# A helical minibinder against an anti-sigma factor antagonist

The surface covered by this binder is a largely helical face of an anti-sigma factor antagonist from Alphaproteobacteria. It mixes small and hydrophobic side chains with charged ones, and the 72-residue minibinder lays its first and third helices across it.

Target sequence: MGIQAVQHAVSERQGVTIVALQGDIDLECSIEARRLLLGAVEGSDRIVVDLSGVTLLDSSGVASLLEAFQAARRDGKPFVLAAVGDQAYRVLRLARLDSVFDMAGTVEAGIRQARQA

Starting binder: SRKERLKRIKKILKDFGAELAEENGYDAEKFRKALNGEIPAEEIEGLSEEFKEVFEAFKALLEELEREEENQ

Backbone model:
Amino acid sequence: MGIQAVQHAVSERQGVTIVALQGDIDLECSIEARRLLLGAVEGSDRIVVDLSGVTLLDSSGVASLLEAFQAARRDGKPFVLAAVGDQAYRVLRLARLDSVFDMAGTVEAGIRQARQA
Amino acid sequence: SRKERLKRIKKILKDFGAELAEENGYDAEKFRKALNGEIPAEEIEGLSEEFKEVFEAFKALLEELEREEENQ
């Protein structure tokens, strides 16, 4: 039993780094999710997190996104959540985080949003 | 460890909740203490109905983690 890996893909389009996450973003993979997101923020000028493949986002997943958002904000880097599914959106909305994060309906819209910032 | 991860995650949530409260004109220290259960939320002066919902949402996120801690 070790630290659970996060299913993900990292790519770059039009100067925007896209971090696509898949599956459950929970306590079991929290160290990896944190490392991946903070690394992307550190190494990139503009970040889109593609949540289209996320089936479960719990408190630890929310914390990972918040930590990365705070890092991006400190450095003045655009940080957009794209394609947030129903379950993840409900979790974010409960804490009014849908008003804190920049969100886009699709990855393409998120890229445009990140480029305009 | 799992216990250390849970502690760090709770701290991130509490810190962000307090920061959000401060950005909205509320006492960050009282918000954090209330999330810790050290004082009742009513001691946060001027808390709007909207921001009471924010407080309850952060409290619910923390309670989820506490349940995971009990269940290992």

In the starting complex, binder helix 1 runs from the target's Leu27 and Ile31, past Ala63 and Glu67, to a hydrophobic patch formed by Leu66, Leu97 and Val100. Helix 3 stretches from the target's Arg96, Ala95 and Leu94 to its Ser59.

All structures and outcomes here come from computational prediction of the interface, and none is measured. Every mutation is in the binder, and each mutant is compared with its parent, the best design up to that point.

## 1. Lys14Thr/Leu20Arg

The first change is Lys14Thr/Leu20Arg. Binder Lys14 has no steady contact with the target, and Leu20 only grazes the target's Val100. The predicted outcome is an improvement in binding, and this mutant becomes the parent.

Thr14 also stays clear of the target, while Arg20 packs against Val100 and hydrogen-bonds to the backbone of target Arg96. Arginine's long stem and polar tip plausibly suit a place where hydrophobic surface meets exposed backbone, although neither mutation is tested alone.

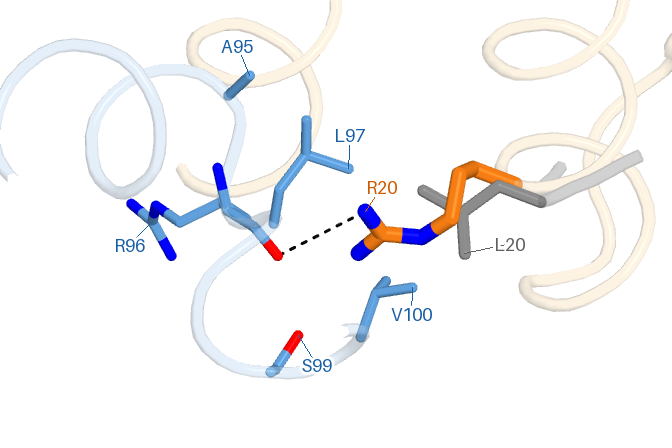
Leu20Arg near target Ala95, Arg96, Leu97 and Val100, with the old side chain in gray, the new one in orange and target residues in blue. Each close-up shows one of several predicted models, with close polar atoms joined by dashes; the text goes by what most predictions agree on, which may be fewer bonds.

## 2. Ile12His

Binder Ile12 rests on the target's Ala63 and Glu67. One would expect the Ile12His mutant to bind much more weakly than the parent, which is retained.

The mutant cannot be placed on the target with confidence, so its contacts are unknown. A wide, polar ring may fit poorly where an aliphatic side chain lay against the target helix.

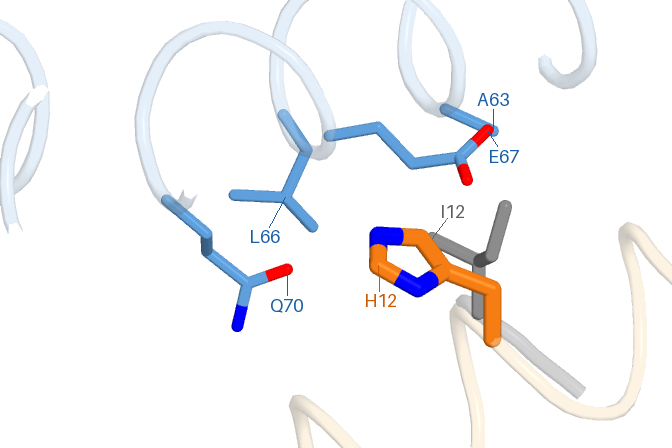
Ile12His with target Ala63, Leu66, Glu67 and Gln70.

## 3. Glu50Leu

Consider Glu50Leu, which replaces a glutamate that packs against the target's Arg96 and forms a salt bridge with it. Predicted affinity is sharply lowered, and the mutation is dropped.

Leu50 keeps the packing but cannot pair with the charge. The loss suggests that, in this parent, an acidic partner for Arg96 is worth more than hydrophobic contact alone.

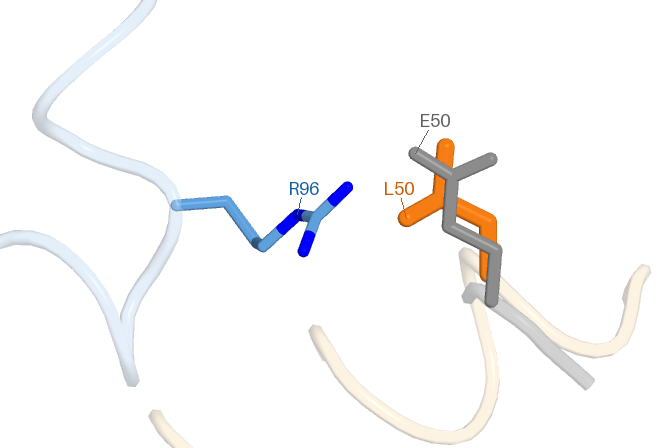
Glu50Leu beside target Arg96.

## 4. Glu64Lys

Binder Glu64 hydrogen-bonds to both the backbone and the side chain of target Ser59, while lying against the like-charged Asp58. Glu64Lys likely makes a looser binder, so the parent stays.

Lys64 merely brushes Ser59 and forms no salt bridge with Asp58. Reversing the charge looks attractive, but lysine cannot accept hydrogen bonds as a carboxylate does, and those bonds probably outweigh the repulsion.

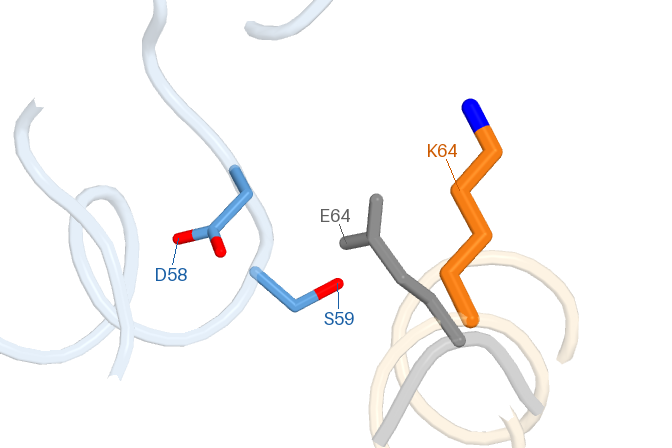
Glu64Lys with target Asp58 and Ser59.

## 5. Arg8His

The next change is Arg8His. Binder Arg8 forms a salt bridge with the target's Glu67 but also lies near its positively charged Arg34. The computed outcome is an improvement, and His8 is carried forward.

His8 hydrogen-bonds to Glu67. Being shorter and mostly neutral, histidine probably keeps a polar link to the acid while easing repulsion from Arg34.

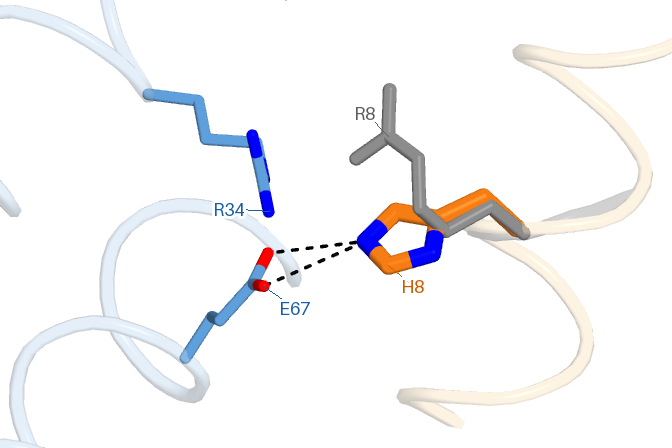
Arg8His with target Arg34 and Glu67.

## 6. Ala57Gly

Binder Ala57, in helix 3, packs against the target's Ala95. One would expect the Ala57Gly mutant to bind more tightly, and it becomes the parent.

Gly57 has only glancing contact with target Leu94 and Ala95, but other binder residues gain. Arg20 hydrogen-bonds to the Ala95 backbone, Phe58 packs on Ala95, and Leu61 reaches target Val62. Glycine usually costs a helix some stability, yet removing the methyl group here seems to let the surfaces settle together.

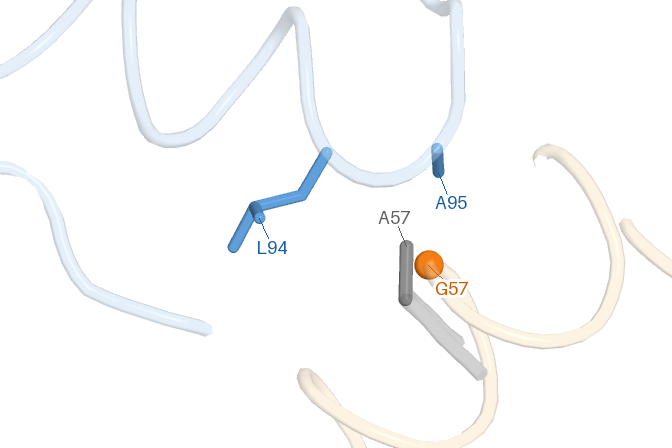
Ala57Gly facing target Leu94 and Ala95.

## 7. Arg5Met/Val54Ile

Consider Arg5Met/Val54Ile. Binder Arg5 hydrogen-bonds to the backbone of target Leu27 and packs on Ile31, while Val54 lies against target Arg96. Predicted affinity is essentially neither raised nor lowered, and the parent is kept.

Met5 packs on Leu27 and Ile31 without the hydrogen bond, and Ile54 still meets Arg96. Hydrophobic contact may make up for the lost bond, though opposing effects of the two mutations cannot be excluded.

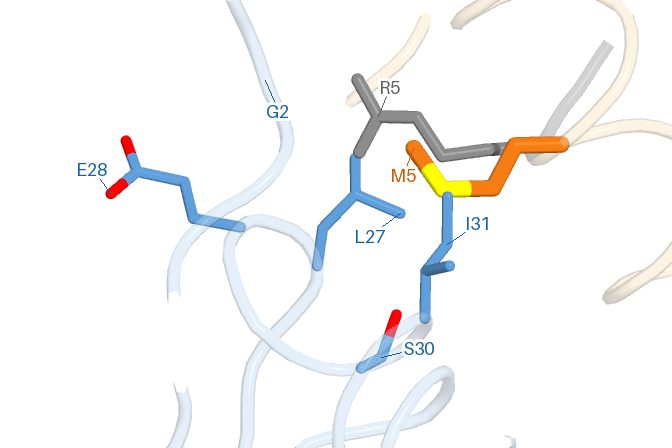
Arg5Met near target Leu27, Glu28, Ser30 and Ile31.

## 8. Lys52Arg

Binder Lys52 belongs to helix 3 but makes no lasting contact with the target. Lys52Arg likely leaves the binder about as tight as before, and it is not adopted.

Arg52 finds no partner either. Keeping the same charge away from the interface gives the target little to respond to.

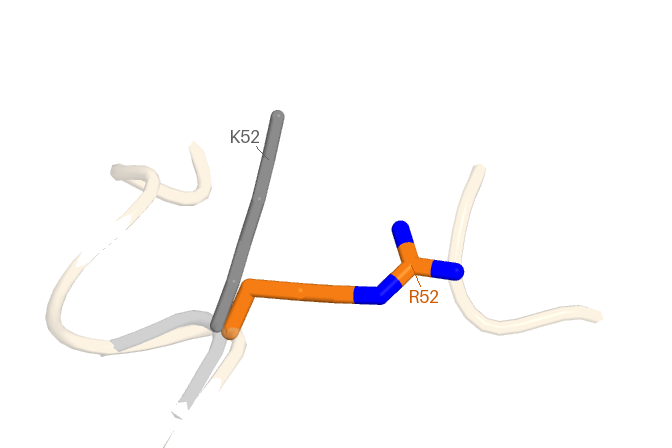
Lys52Arg, with no target residue near enough to be drawn.

## 9. Ile9Thr/Leu65Ser

Ile9Thr/Leu65Ser introduces two hydroxyl groups. Binder Ile9 packs on the target's Ser60 and Ala63, and Leu65 on its Ser59. The predicted outcome is little or no change, so the parent stands.

Thr9 keeps that packing, also touches Ser59, and hydrogen-bonds to Ser60. Ser65 hydrogen-bonds to Ser59, while binder Leu61 loses its backbone bond to that residue. The target's serines appear to accept polar neighbors, with gains and losses roughly cancelling.

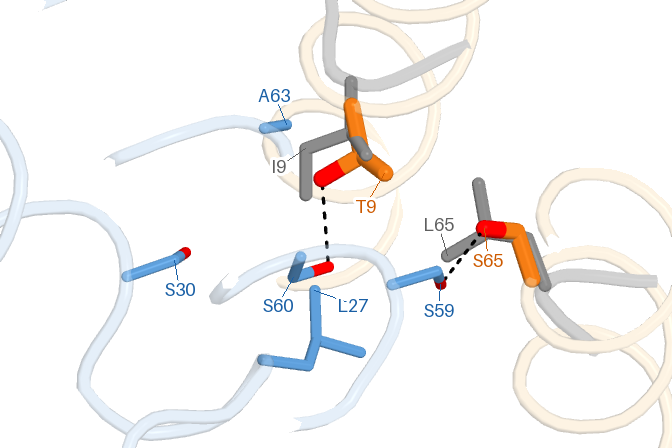
Ile9Thr/Leu65Ser around target Ser59, Ser60 and Ala63.

## 10. Leu6Ile/Gly57Ala

Binder Leu6 packs on the target's Leu27, and Gly57 skims its Leu94 and Ala95. One would expect the Leu6Ile/Gly57Ala mutant to bind far more weakly, and it is set aside.

Ile6 still meets Leu27, and Ala57 packs against Leu94 and Ala95. The restored methyl group is the likelier cause, since removing it was favorable in mutant 6, but this pair does not exclude a contribution from Ile6.

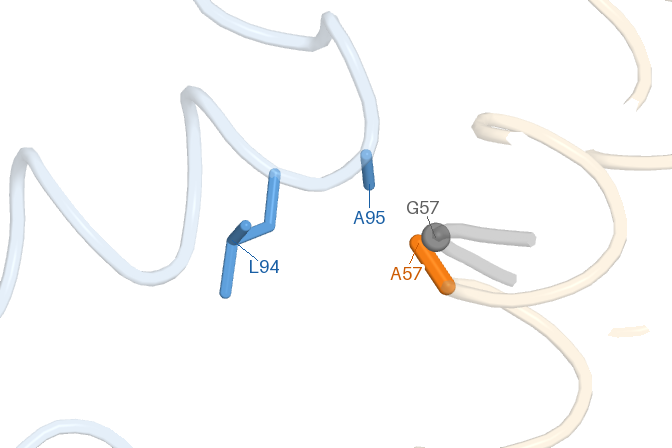
Gly57Ala against target Leu94 and Ala95.

## 11. Glu64Leu

Consider Glu64Leu, which removes the carboxylate that is bonded to target Ser59 and lies beside target Asp58. Predicted affinity is greatly lowered, and Glu64 remains.

Leu64 makes only faint contact with target Ser59 and Leu94, and binder Leu61 no longer packs on Ser59. Lysine and leucine both remove the repulsion and both forfeit the hydrogen bonds, which points to those bonds as the value of this position.

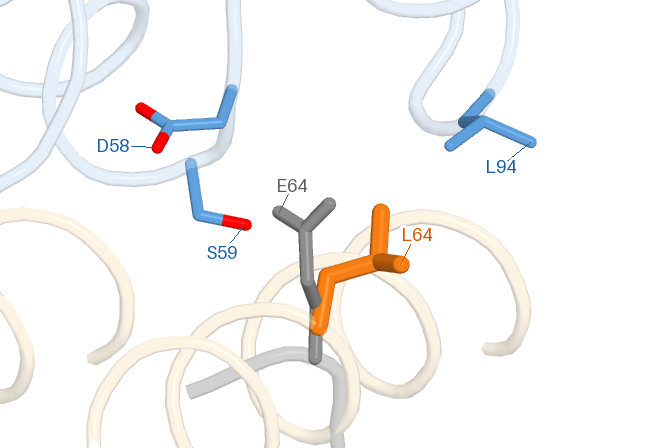
Glu64Leu with target Asp58, Ser59 and Leu94.

## 12. Glu19Asp/Phe58Lys

Binder Glu19 hydrogen-bonds to the target's Gln70 and forms a salt bridge with its Arg73, while Phe58 packs on target Ala95. Glu19Asp/Phe58Lys likely makes a much looser binder, and neither mutation is kept.

The shorter Asp19 loses both partners. Lys58 hydrogen-bonds to the Ala95 backbone, but binder Arg20 loses its own bond there and its packing on Val100, and binder Leu61 shifts from Val62 to Ala95. A charge in place of the aromatic ring may unsettle this region, though either mutation could contribute.

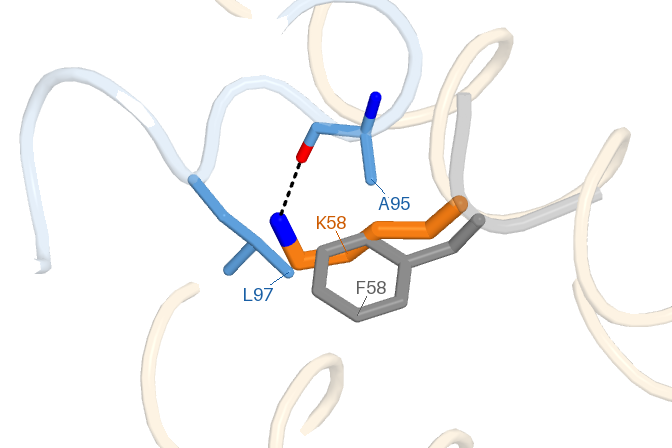
Phe58Lys near target Ala95 and Leu97.

## 13. Glu19Leu

Position 19 is now changed alone, with Glu19Leu replacing the partner of target Gln70 and Arg73. The computed outcome is no appreciable change, and the parent is retained.

Leu19 hardly reaches either residue, while binder His8 gains a hydrogen bond to target Arg34. The polar contacts of Glu19 thus seem dispensable, which makes Phe58Lys the stronger suspect in the preceding mutant without proving it responsible.

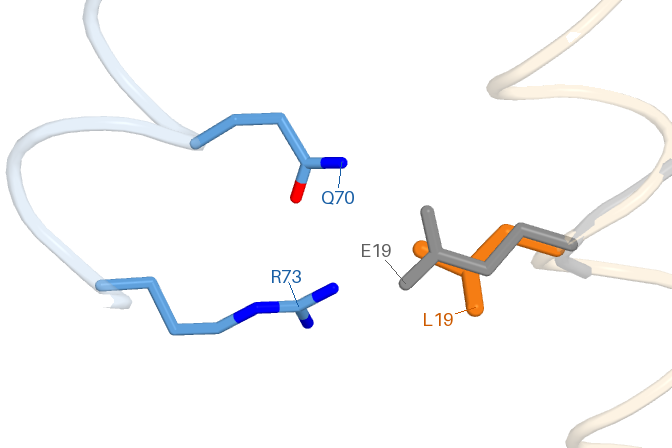
Glu19Leu beside target Gln70 and Arg73.

## 14. Leu6Ile/Ile9His

Binder Leu6 lies on the target's Leu27, and Ile9 on its Ser60 and Ala63. One would expect the Leu6Ile/Ile9His mutant to bind more tightly, and both mutations pass into the parent.

Ile6 keeps the Leu27 contact. His9 retains the old packing and extends to target Ser30, with which it forms a hydrogen bond. Elsewhere in the binder, His8 bonds to Arg34, Glu64 packs on Ser59 and Leu65 on Ser60. A ring that both packs and hydrogen-bonds plausibly suits this serine-lined site, although its effect is not separated from that of Ile6.

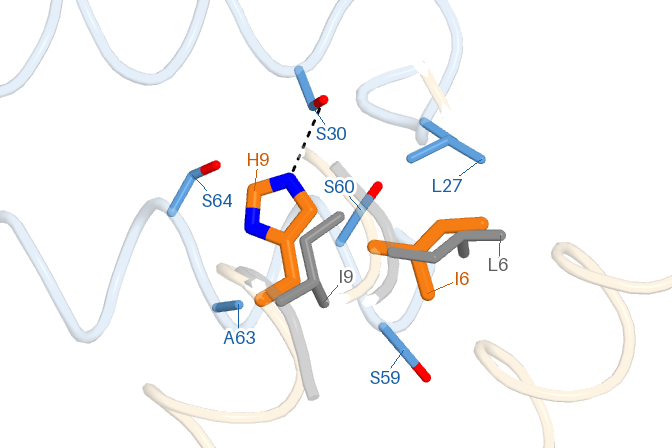
Leu6Ile/Ile9His with target Leu27, Ser30, Ser59, Ser60 and Ala63.

## 15. Ile12Val

Consider Ile12Val, which shortens the side chain resting on target Ala63 and Glu67. Predicted affinity stays about level, and Ile12 is kept.

Val12 packs on the same residues. Binder Glu19 gains a hydrogen bond to Gln70, and Arg20 one to the Arg96 backbone, without net benefit. Set beside the histidine mutant, this suggests that a compact aliphatic group matters more than its exact length.

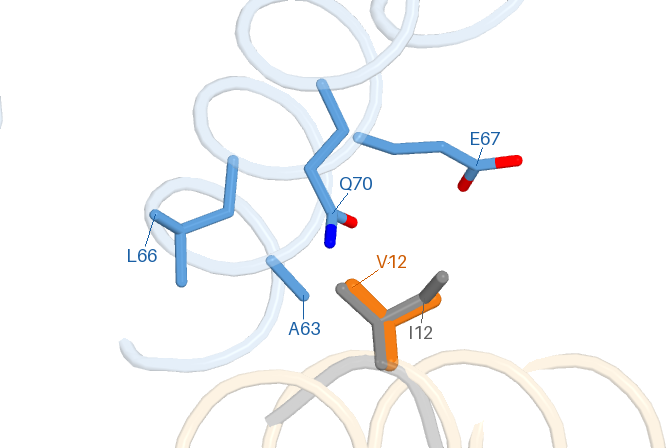
Ile12Val with target Ala63, Leu66, Glu67 and Gln70.

## 16. Gly57Ile

Binder Gly57 lies in light contact with target Leu94 and Ala95. Gly57Ile likely makes a far looser binder, so glycine stays.

Ile57 packs on both residues, and binder Glu50 regains its salt bridge with Arg96. However, binder Phe16 loses contact with target Phe69 and Gln70, and Arg20 loses its bond to the Ala95 backbone. The side chain probably acts as a wedge, adding local contact while displacing helix 1.

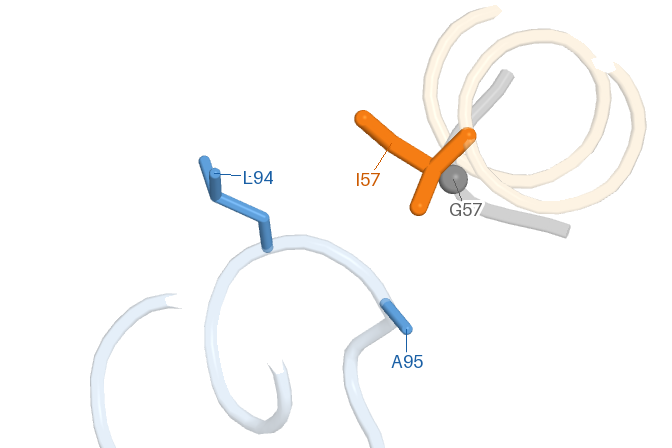
Gly57Ile against target Leu94 and Ala95.

## 17. Glu68Leu/Asn71Ala

The change here is Glu68Leu/Asn71Ala. Binder Glu68 packs on the target's Leu27 near the like-charged Asp58, and Asn71, in a loop, has no steady contact. The predicted outcome is much the same binding, and the parent is kept.

Leu68 still packs on Leu27, Ala71 remains free, and binder Glu64 no longer lies close to Asp58. Since relieving these like-charge encounters brings no evident gain, they probably cost little.

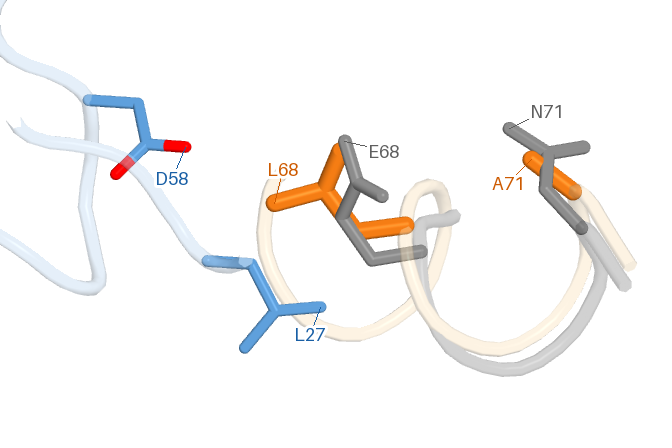
Glu68Leu/Asn71Ala with target Leu27 and Asp58.

## 18. Lys7Arg/Ile12Val

Binder Lys7 has no stable target partner, and Ile12 packs on target Ala63 and Glu67. One would expect the Lys7Arg/Ile12Val mutant to bind about as tightly as the parent, which remains in place.

Arg7 stays off the target, and the contacts match those of Ile12Val alone. The conservative exchange at position 7 appears to add nothing.

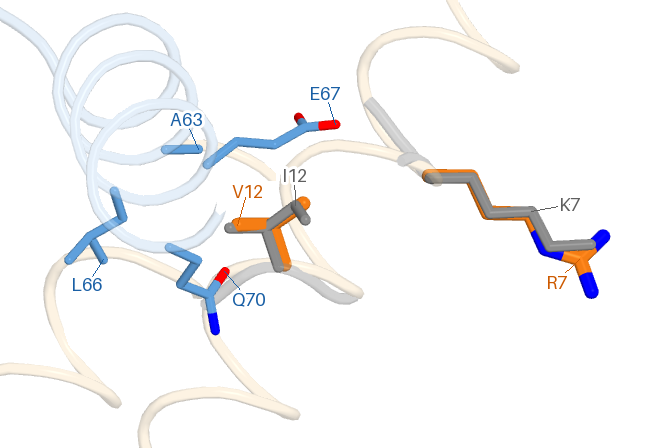
Lys7Arg/Ile12Val with target Ala63, Leu66, Glu67 and Gln70.

## 19. Leu61Ala

Consider Leu61Ala. Binder Leu61 packs on the target's Ser59 and Val62, and makes a backbone hydrogen bond with Ser59. Predicted affinity is lowered, and the mutation is not taken up.

Ala61 preserves the backbone bond but loses the packing. Binder His9 moves from Ser30 to a hydrogen bond with Ser60, and His8 releases Arg34. New links from binder Arg20 and Glu50 to Arg96 do not compensate, suggesting that leucine's bulk helps seat the binder.

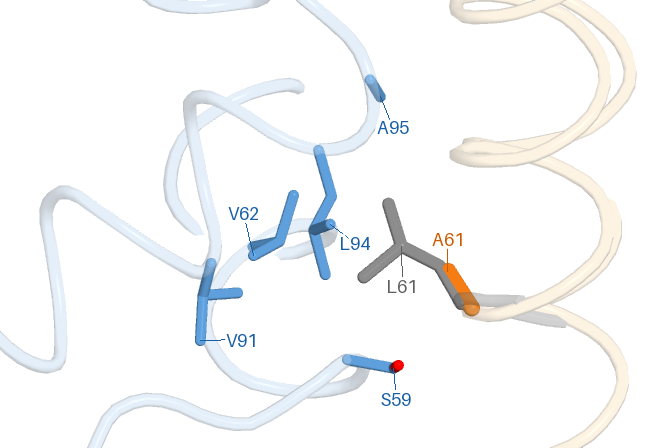
Leu61Ala among target Ser59, Val62, Val91, Leu94 and Ala95.

## What the target favors

The best design is mutant 14, which carries Leu6Ile/Arg8His/Ile9His/Lys14Thr/Leu20Arg/Ala57Gly relative to the start. It is predicted to bind far better than the starting binder, and its interface is modelled with confidence.

Final binder: SRKERIKHHKKILTDFGAERAEENGYDAEKFRKALNGEIPAEEIEGLSEEFKEVFEGFKALLEELEREEENQ

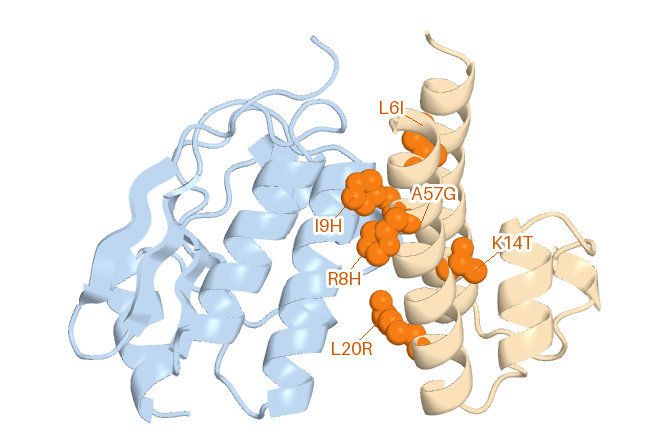
The whole final complex, with the target in pale blue, the binder in pale orange and side chains that differ from the start as orange spheres.

On binder helix 1, the predictions favor isoleucine or valine at position 12, over target Ala63 and Glu67. Histidine suits position 8, between target Arg34 and Glu67. The best design also has His9 reaching target Ser30, Ile6 on Leu27, and Arg20 linking Val100 with the Ala95 backbone, though each arrived in a double mutant. Binder Phe16 covers the target's hydrophobic patch but was never varied.

On helix 3, they favor glycine at position 57, opposite target Leu94 and Ala95, a substantial hydrophobic side chain at 61, and glutamate at 64 to accept hydrogen bonds from target Ser59. Phe58 is probably best retained. So is Glu50, although in the final model it is binder Glu53 that forms the salt bridge with target Arg96.

The predictions argue against bulk at binder position 57, histidine at 12, truncation at 61, and giving up the carboxylate at 64 merely to escape target Asp58. Positions 7, 19, 52, 68 and 71 appear more forgiving. On this surface, an added contact seems to help only when the rest of the interface can stay seated.